Mutating a nanobody against integration host factor subunit alpha

The site on integration host factor subunit alpha, from Pseudomonadota, posed a problem of mixed chemistry. Its largely helical surface offered leucines, valines and phenylalanines alongside carboxylates, amides and lysine, so a binder had to cover nonpolar groups without stranding polar ones away from water. All structures and binding changes described here were computed by a model that assessed predicted complexes; none was measured.

Target sequence: MASLTKADLAENLVETIGLTKKDAKDLVEGFFQVIRESLVDREQVKLSGFGNFEVREKSQRPGRNPKTGEEIPITARTVVTFRPGQKLKAKVENYMQE

Starting nanobody: QVQLVESGGGLVQAGGSLRLSCAASGFSVSSLPMNWFRRAPGKEREFVAAIYGSESKSFYTDSVQGRFTISRDHAKNTVSLQMNSLRPEDTAVYYCAALTMSLFPLGFYWGQGTRVTVSA

The predicted pose of the binder on its target:
Amino acid sequence: MASLTKADLAENLVETIGLTKKDAKDLVEGFFQVIRESLVDREQVKLSGFGNFEVREKSQRPGRNPKTGEEIPITARTVVTFRPGQKLKAKVENYMQE
Amino acid sequence: QVQLVESGGGLVQAGGSLRLSCAASGFSVSSLPMNWFRRAPGKEREFVAAIYGSESKSFYTDSVQGRFTISRDHAKNTVSLQMNSLRPEDTAVYYCAALTMSLFPLGFYWGQGTRVTVSA
């Protein structure tokens, strides 16, 4: 089973809007470039009808090796999370035929 | 609520210049790729130009490359299209558009268009 790619999104724009393949590719890259830039700046990205991206900072905290019981600290890190919106969840559950 | 309102269209002689403006509301012009499309009489809508990102990357369809310049004004929340060296084949209704995932998987919010007529 193939995964949905940026190339597939570009093909959809070619088919539905009539863009050239080159222009569609550049527009899709631009869309994700904007998202990337916002997240690098630690800004939340809210995409109405789709979901929200957030950047979370996780501090160092105690951890433990489950086999030995030895303390192994969990290092501080930055994570990106995605929270799907209700419309996207409904589409995934096949709530209504499109 | 998202709105895009174009202005600045009109009648111009070949070789002349015209500047289109698009006022955006309901979102920031920095948060989505902003675009111009056009529809000539009897033809399908075609891509003209796009601008996106913090570095204001832009690209153009081949037929307008070097003649048209897309730009943004973040303070006024507007997008502009400077059109130089106009030709009769540039005659069209010009549309401002914003690329969004709100129209899954990707789609455009469209303005109502502004008419440009280039006379020979």

Residues were numbered sequentially along each chain, without an antibody convention. At the start, the binder's CDR3 laid L99, M101 and L106 around target F31. Its framework residues F37 and F47 met target L19, while CDR2 followed the target helix from D23 to E37. Each mutant was made from and compared with the parent, meaning the best design up to that point. Mutations always referred to the binder.

1. L106V was predicted to weaken binding. The CDR3 leucine had rested against target L9, L13 and F31, whereas the valine mutant could not be placed reliably on the target. A shorter, beta-branched side chain may have failed to reach that nonpolar cluster, and the starting design remained the parent.

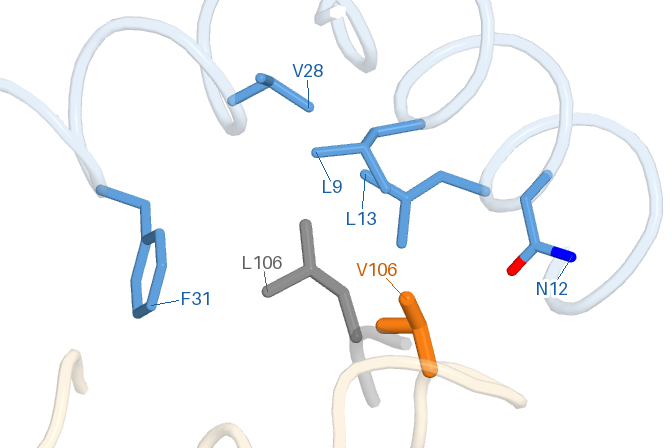
L106V is shown with the old side chain in gray, the new one in orange, and target L9, N12, L13, V28 and F31 in blue. Each close-up shows one of several predicted models, with close polar atoms joined by dashes; the text follows the consensus of the predictions, so the two can differ.

2. With S54R, predicted affinity rose. The CDR2 serine had hydrogen-bonded to target E37 through both backbone and side chain. Arginine kept the backbone bond, lay against E37 and extended to a salt bridge with target D41. Reaching this further carboxylate was the likely benefit, and the mutant became the parent.

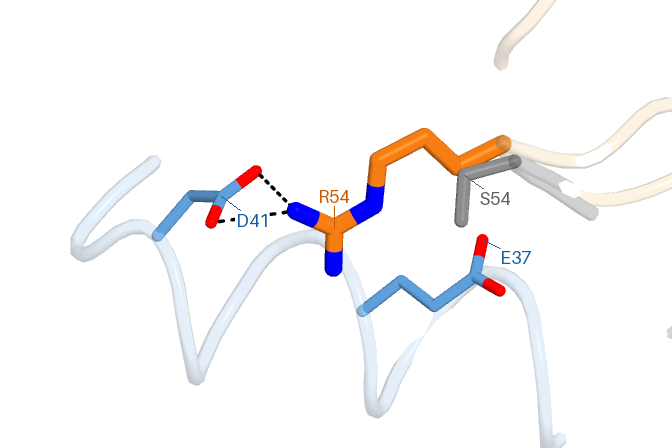
S54R is shown beside target E37 and D41.

3. R54T + F104I was expected to reduce affinity. In the parent, binder R54 had engaged target E37 and D41, and F104 in CDR3 had contacted target L4. Threonine was probably too short to reach D41, but with no trustworthy pose and both positions changed, the loss could not be assigned. Neither mutation was kept.

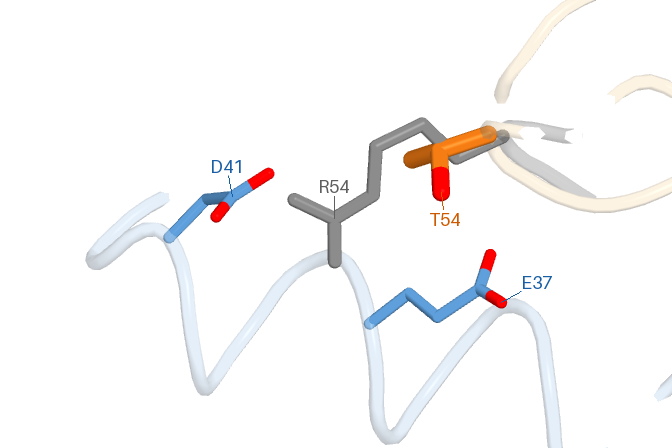
R54T is shown with target E37 and D41.

4. L103G left predicted affinity about where it was. Neither the leucine nor the glycine made a consistent contact with the target, so in this parent the CDR3 side chain appeared dispensable. The parent stayed as it was.

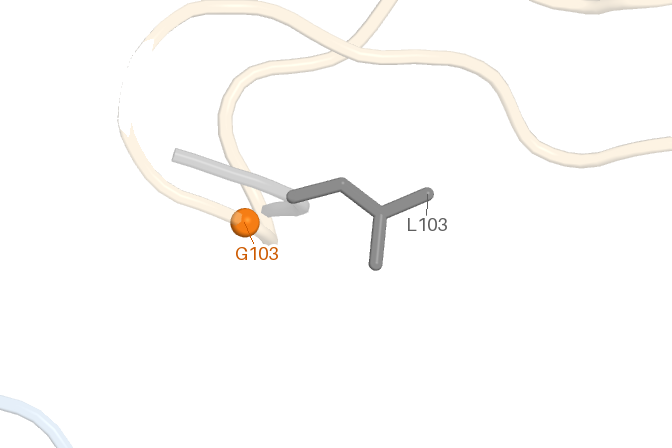
L103G is shown with no target residue near enough to be drawn.

5. With R54G + S102D, the modelled interface deteriorated. Glycine gave up the contacts with target E37 and D41. In CDR3, the serine's hydrogen bond to the backbone of target S48 gave way to a salt bridge with target K87 and a backbone hydrogen bond to target K91, while binder M101 lost target F32. The new polar contacts apparently did not cover the losses, although this pair alone could not separate the effects. Both mutations were dropped.

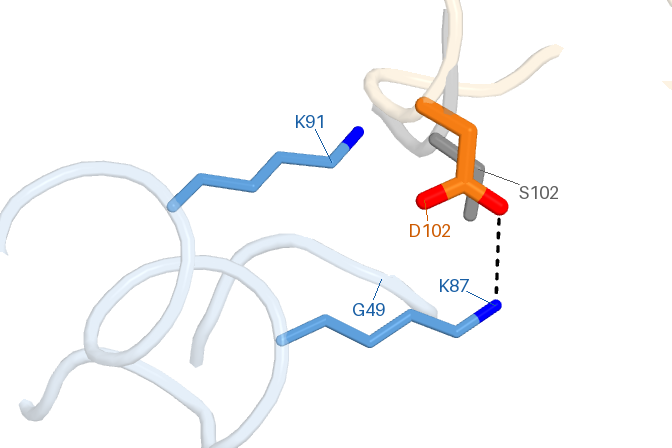
S102D is shown near target G49, K87 and K91, with the old binder superimposed on the new pose.

6. R54L was predicted to diminish binding. Leucine preserved both the backbone hydrogen bond and the packing with target E37, but offered nothing to D41, and binder L106 also lost touch with target L13. This suggested that arginine's polar tip contributed something its hydrocarbon stem could not. Arginine stayed.

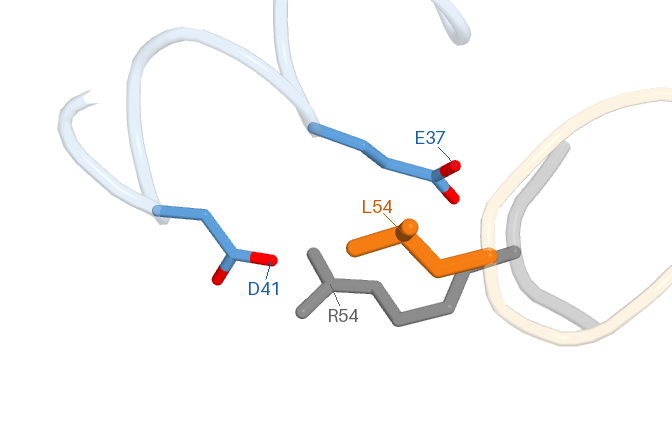
R54L is shown next to target E37 and D41.

7. Predicted affinity fell with G53A. This CDR2 glycine had only grazed target V34 and E37, and the mutant gave no dependable pose, so the contacts did not explain the result. The added methyl may have crowded the helix or disfavored a backbone shape open to glycine. The mutation was discarded.

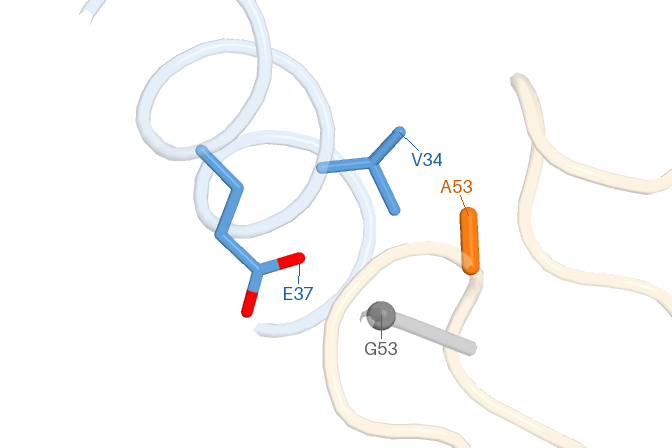
G53A is shown near target V34 and E37, with the mutant superimposed on the parent's pose.

8. R54N made little difference to predicted affinity. Asparagine retained the backbone bond and packing with target E37, and replaced the salt bridge to D41 with a hydrogen bond. Taken with serine and leucine, this implied that a polar link to D41 mattered more than a positive charge. The parent kept R54.

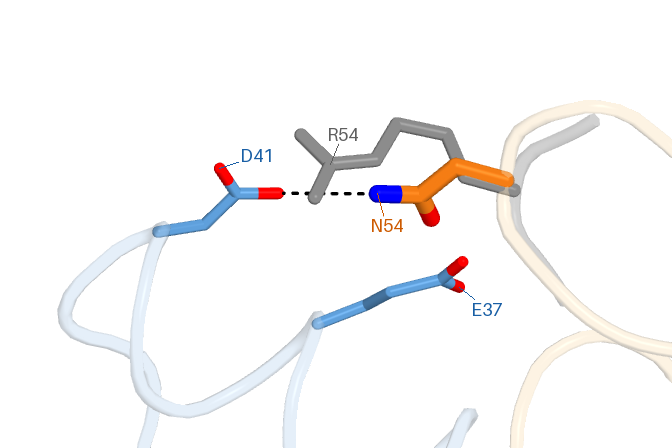
R54N is shown alongside target E37 and D41.

9. P105K was predicted to strengthen binding. The CDR3 proline had touched target L9 and N12, and lysine kept only N12. Elsewhere, binder L103 settled against target L88 and K91, binder R54 added a hydrogen bond to the backbone of target E37, and binder M101 lost target F32 and L47. Since lysine formed no salt bridge, the gain plausibly came from the loop resettling once proline's ring was gone. This mutant became the parent.

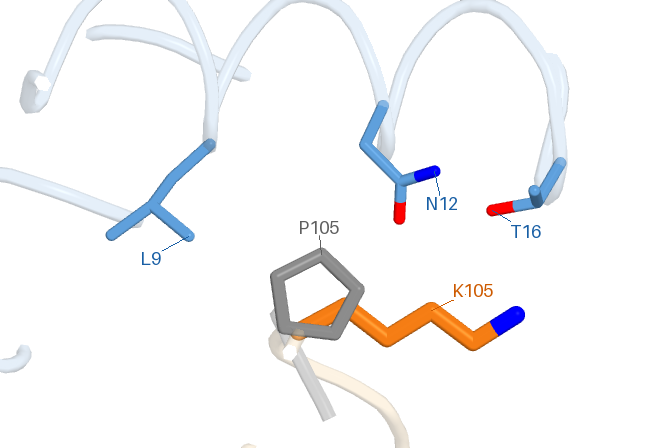
P105K is shown with target L9, N12 and T16.

10. S31F lowered predicted affinity. In CDR1, phenylalanine turned the serine's glancing contact with target V34 into proper packing, but binder Y52 lost its contact with target Q33. The ring may have gained its place at the expense of the neighboring loop's fit, and serine was retained.

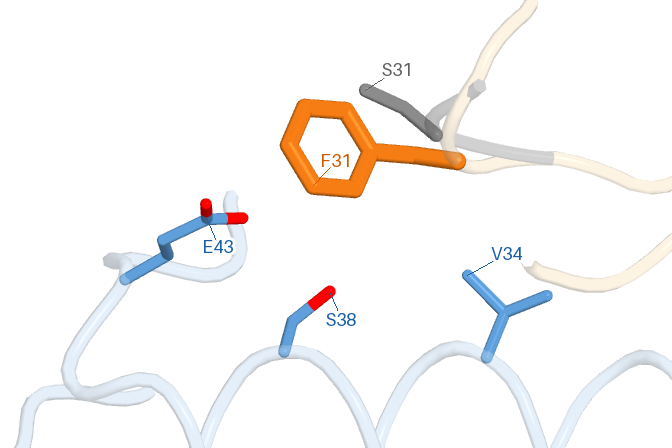
S31F is shown near target V34, S38 and E43.

11. L99W + K105H was predicted to weaken binding greatly. Binder L99 had sat against target L27 and F31, and K105 against target N12; the mutant had no convincing placement. An indole could well have been too large for the leucine's space, but the histidine could not be cleared of blame. The parent was unchanged.

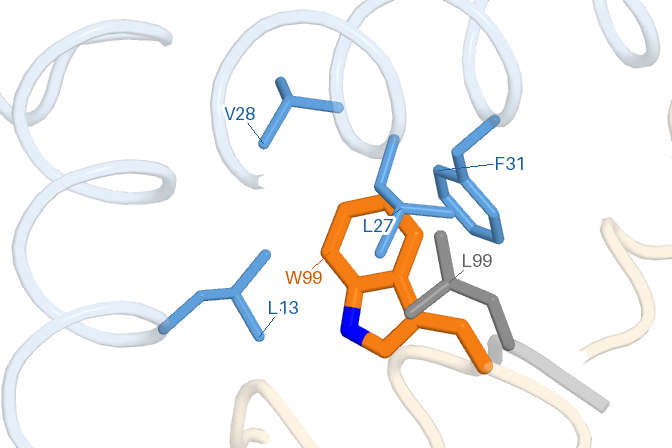
L99W is shown among target L13, L27, V28 and F31.

12. With L103Y + L106Y, predicted affinity fell steeply. Binder position 103 exchanged target L88 for G49 and K87 while keeping K91. At position 106, tyrosine kept target L9 and L13, added N12 and a hydrogen bond to the L9 backbone, but lost V28 and F31. Binder L32 picked up target F31. Losing the leucine's nonpolar fit may have outweighed these additions, though neither tyrosine was tested alone. Neither was carried forward.

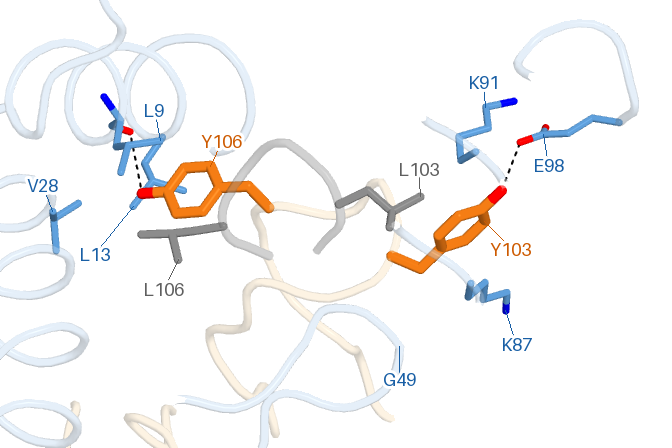
L103Y + L106Y is shown with target L9, L13, V28, G49, K87, K91 and E98.

13. P33W + F59H was expected to reduce affinity sharply. P33 in CDR1 had lain against target F31 and V34, and F59 in CDR2 across target D23, D26 and L27. The mutant's pose was too uncertain to interpret. Excess bulk at 33, a more polar ring at 59, or both could have been responsible, and the parent stood.

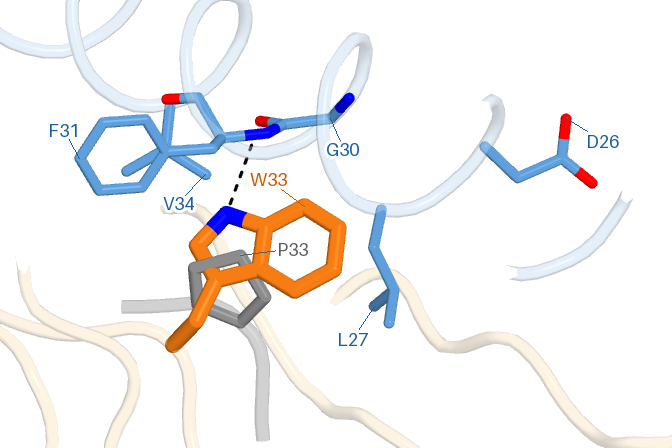
P33W is shown with target D26, L27, G30, F31 and V34.

14. With P33V + L103G, the modelled interface improved. Valine met target G30 in place of the proline's contacts with F31 and V34. Glycine gave up target L88 and K91 and lay just within reach of G49 and F50. L103G had been neutral earlier, but that was before P105K changed its surroundings, so valine could not take sole credit. Both mutations passed into the new parent.

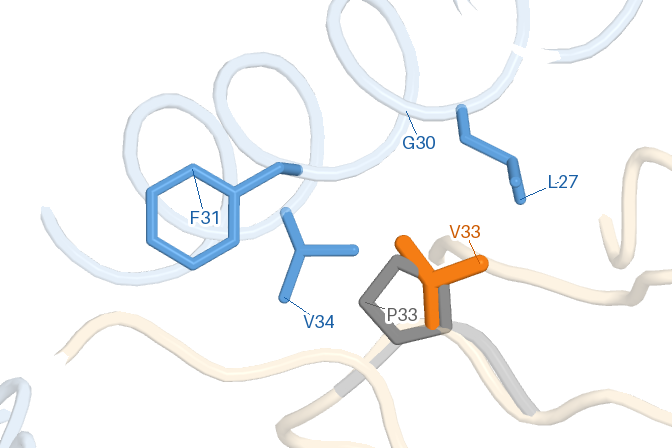
P33V is shown beside target L27, G30, F31 and V34.

15. S102D left the modelled interface about as good as the parent's. The serine had only brushed target G49, whereas aspartate formed salt bridges with target K87 and K91. The cost of stripping water from those charges may have cancelled their attraction. This also pointed to R54G as the likelier liability in mutant 5, although the parents differed. Serine remained.

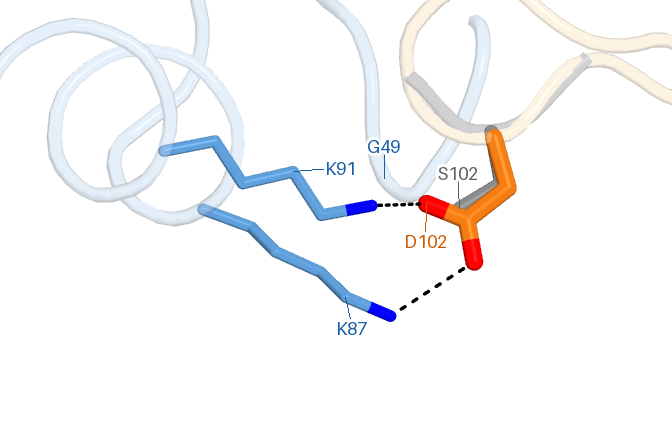
S102D is shown with target G49, K87 and K91.

16. L32N + G107V was predicted to boost binding. In CDR1, asparagine skimmed target V34 much as leucine had. In CDR3, glycine had lightly touched target L13, and valine made no persistent contact. Binder V33 gained packing against target V34, which hinted at an indirect adjustment, but the contacts gave no grounds to credit either mutation alone. Both were kept.

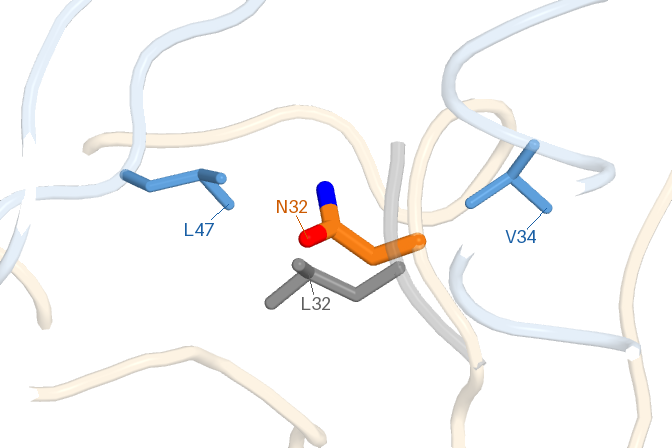
L32N is shown near target V34 and L47.

The best design overall was mutant 16, which carried L32N + P33V + S54R + L103G + P105K + G107V. It was predicted to bind far better than the starting nanobody, although its interface was modelled with only moderate confidence.

Final sequence: QVQLVESGGGLVQAGGSLRLSCAASGFSVSSNVMNWFRRAPGKEREFVAAIYGRESKSFYTDSVQGRFTISRDHAKNTVSLQMNSLRPEDTAVYYCAALTMSGFKLVFYWGQGTRVTVSA

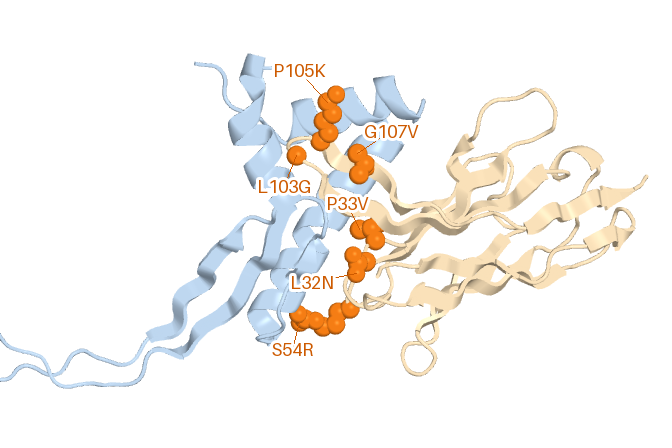
The whole final complex is shown with the target in pale blue, the binder in pale orange, and the side chains that differ from the start as orange spheres.

The predictions favored a nonpolar core of moderately sized CDR3 side chains. Binder L99 covered target L27 and F31, M101 covered target L9, F31 and F50, and L106 covered target L9, L13, V28 and F31. Binder aromatics surrounded them: F37, F47 and F108 over target I17, L19 and D23, F59 and Y52 along the target helix from D23 to V34, and F104 on target L88. Several of these, including M101, were never varied.

At the acidic edge, the predictions favored a polar side chain at binder position 54 able to reach target D41, either arginine or asparagine, with its backbone bonded to target E37 and glycine beside it at 53. Binder K57 also hydrogen-bonded to target Q33. Lysine was preferred to proline at binder 105. Binder V33 and G103 were favored as a pair, the glycine ending up bonded backbone to backbone with target G49, and binder N32 and V107 were likewise supported only together.

The predictions argued against shortening binder L106, enlarging G53 or putting a nonpolar residue at 54, and gave no reward for salt bridges from binder 102 to the target's lysines. Every mutant that brought a large aromatic to binder position 31, 33, 99, 103 or 106 lost predicted affinity, though only S31F was tested alone.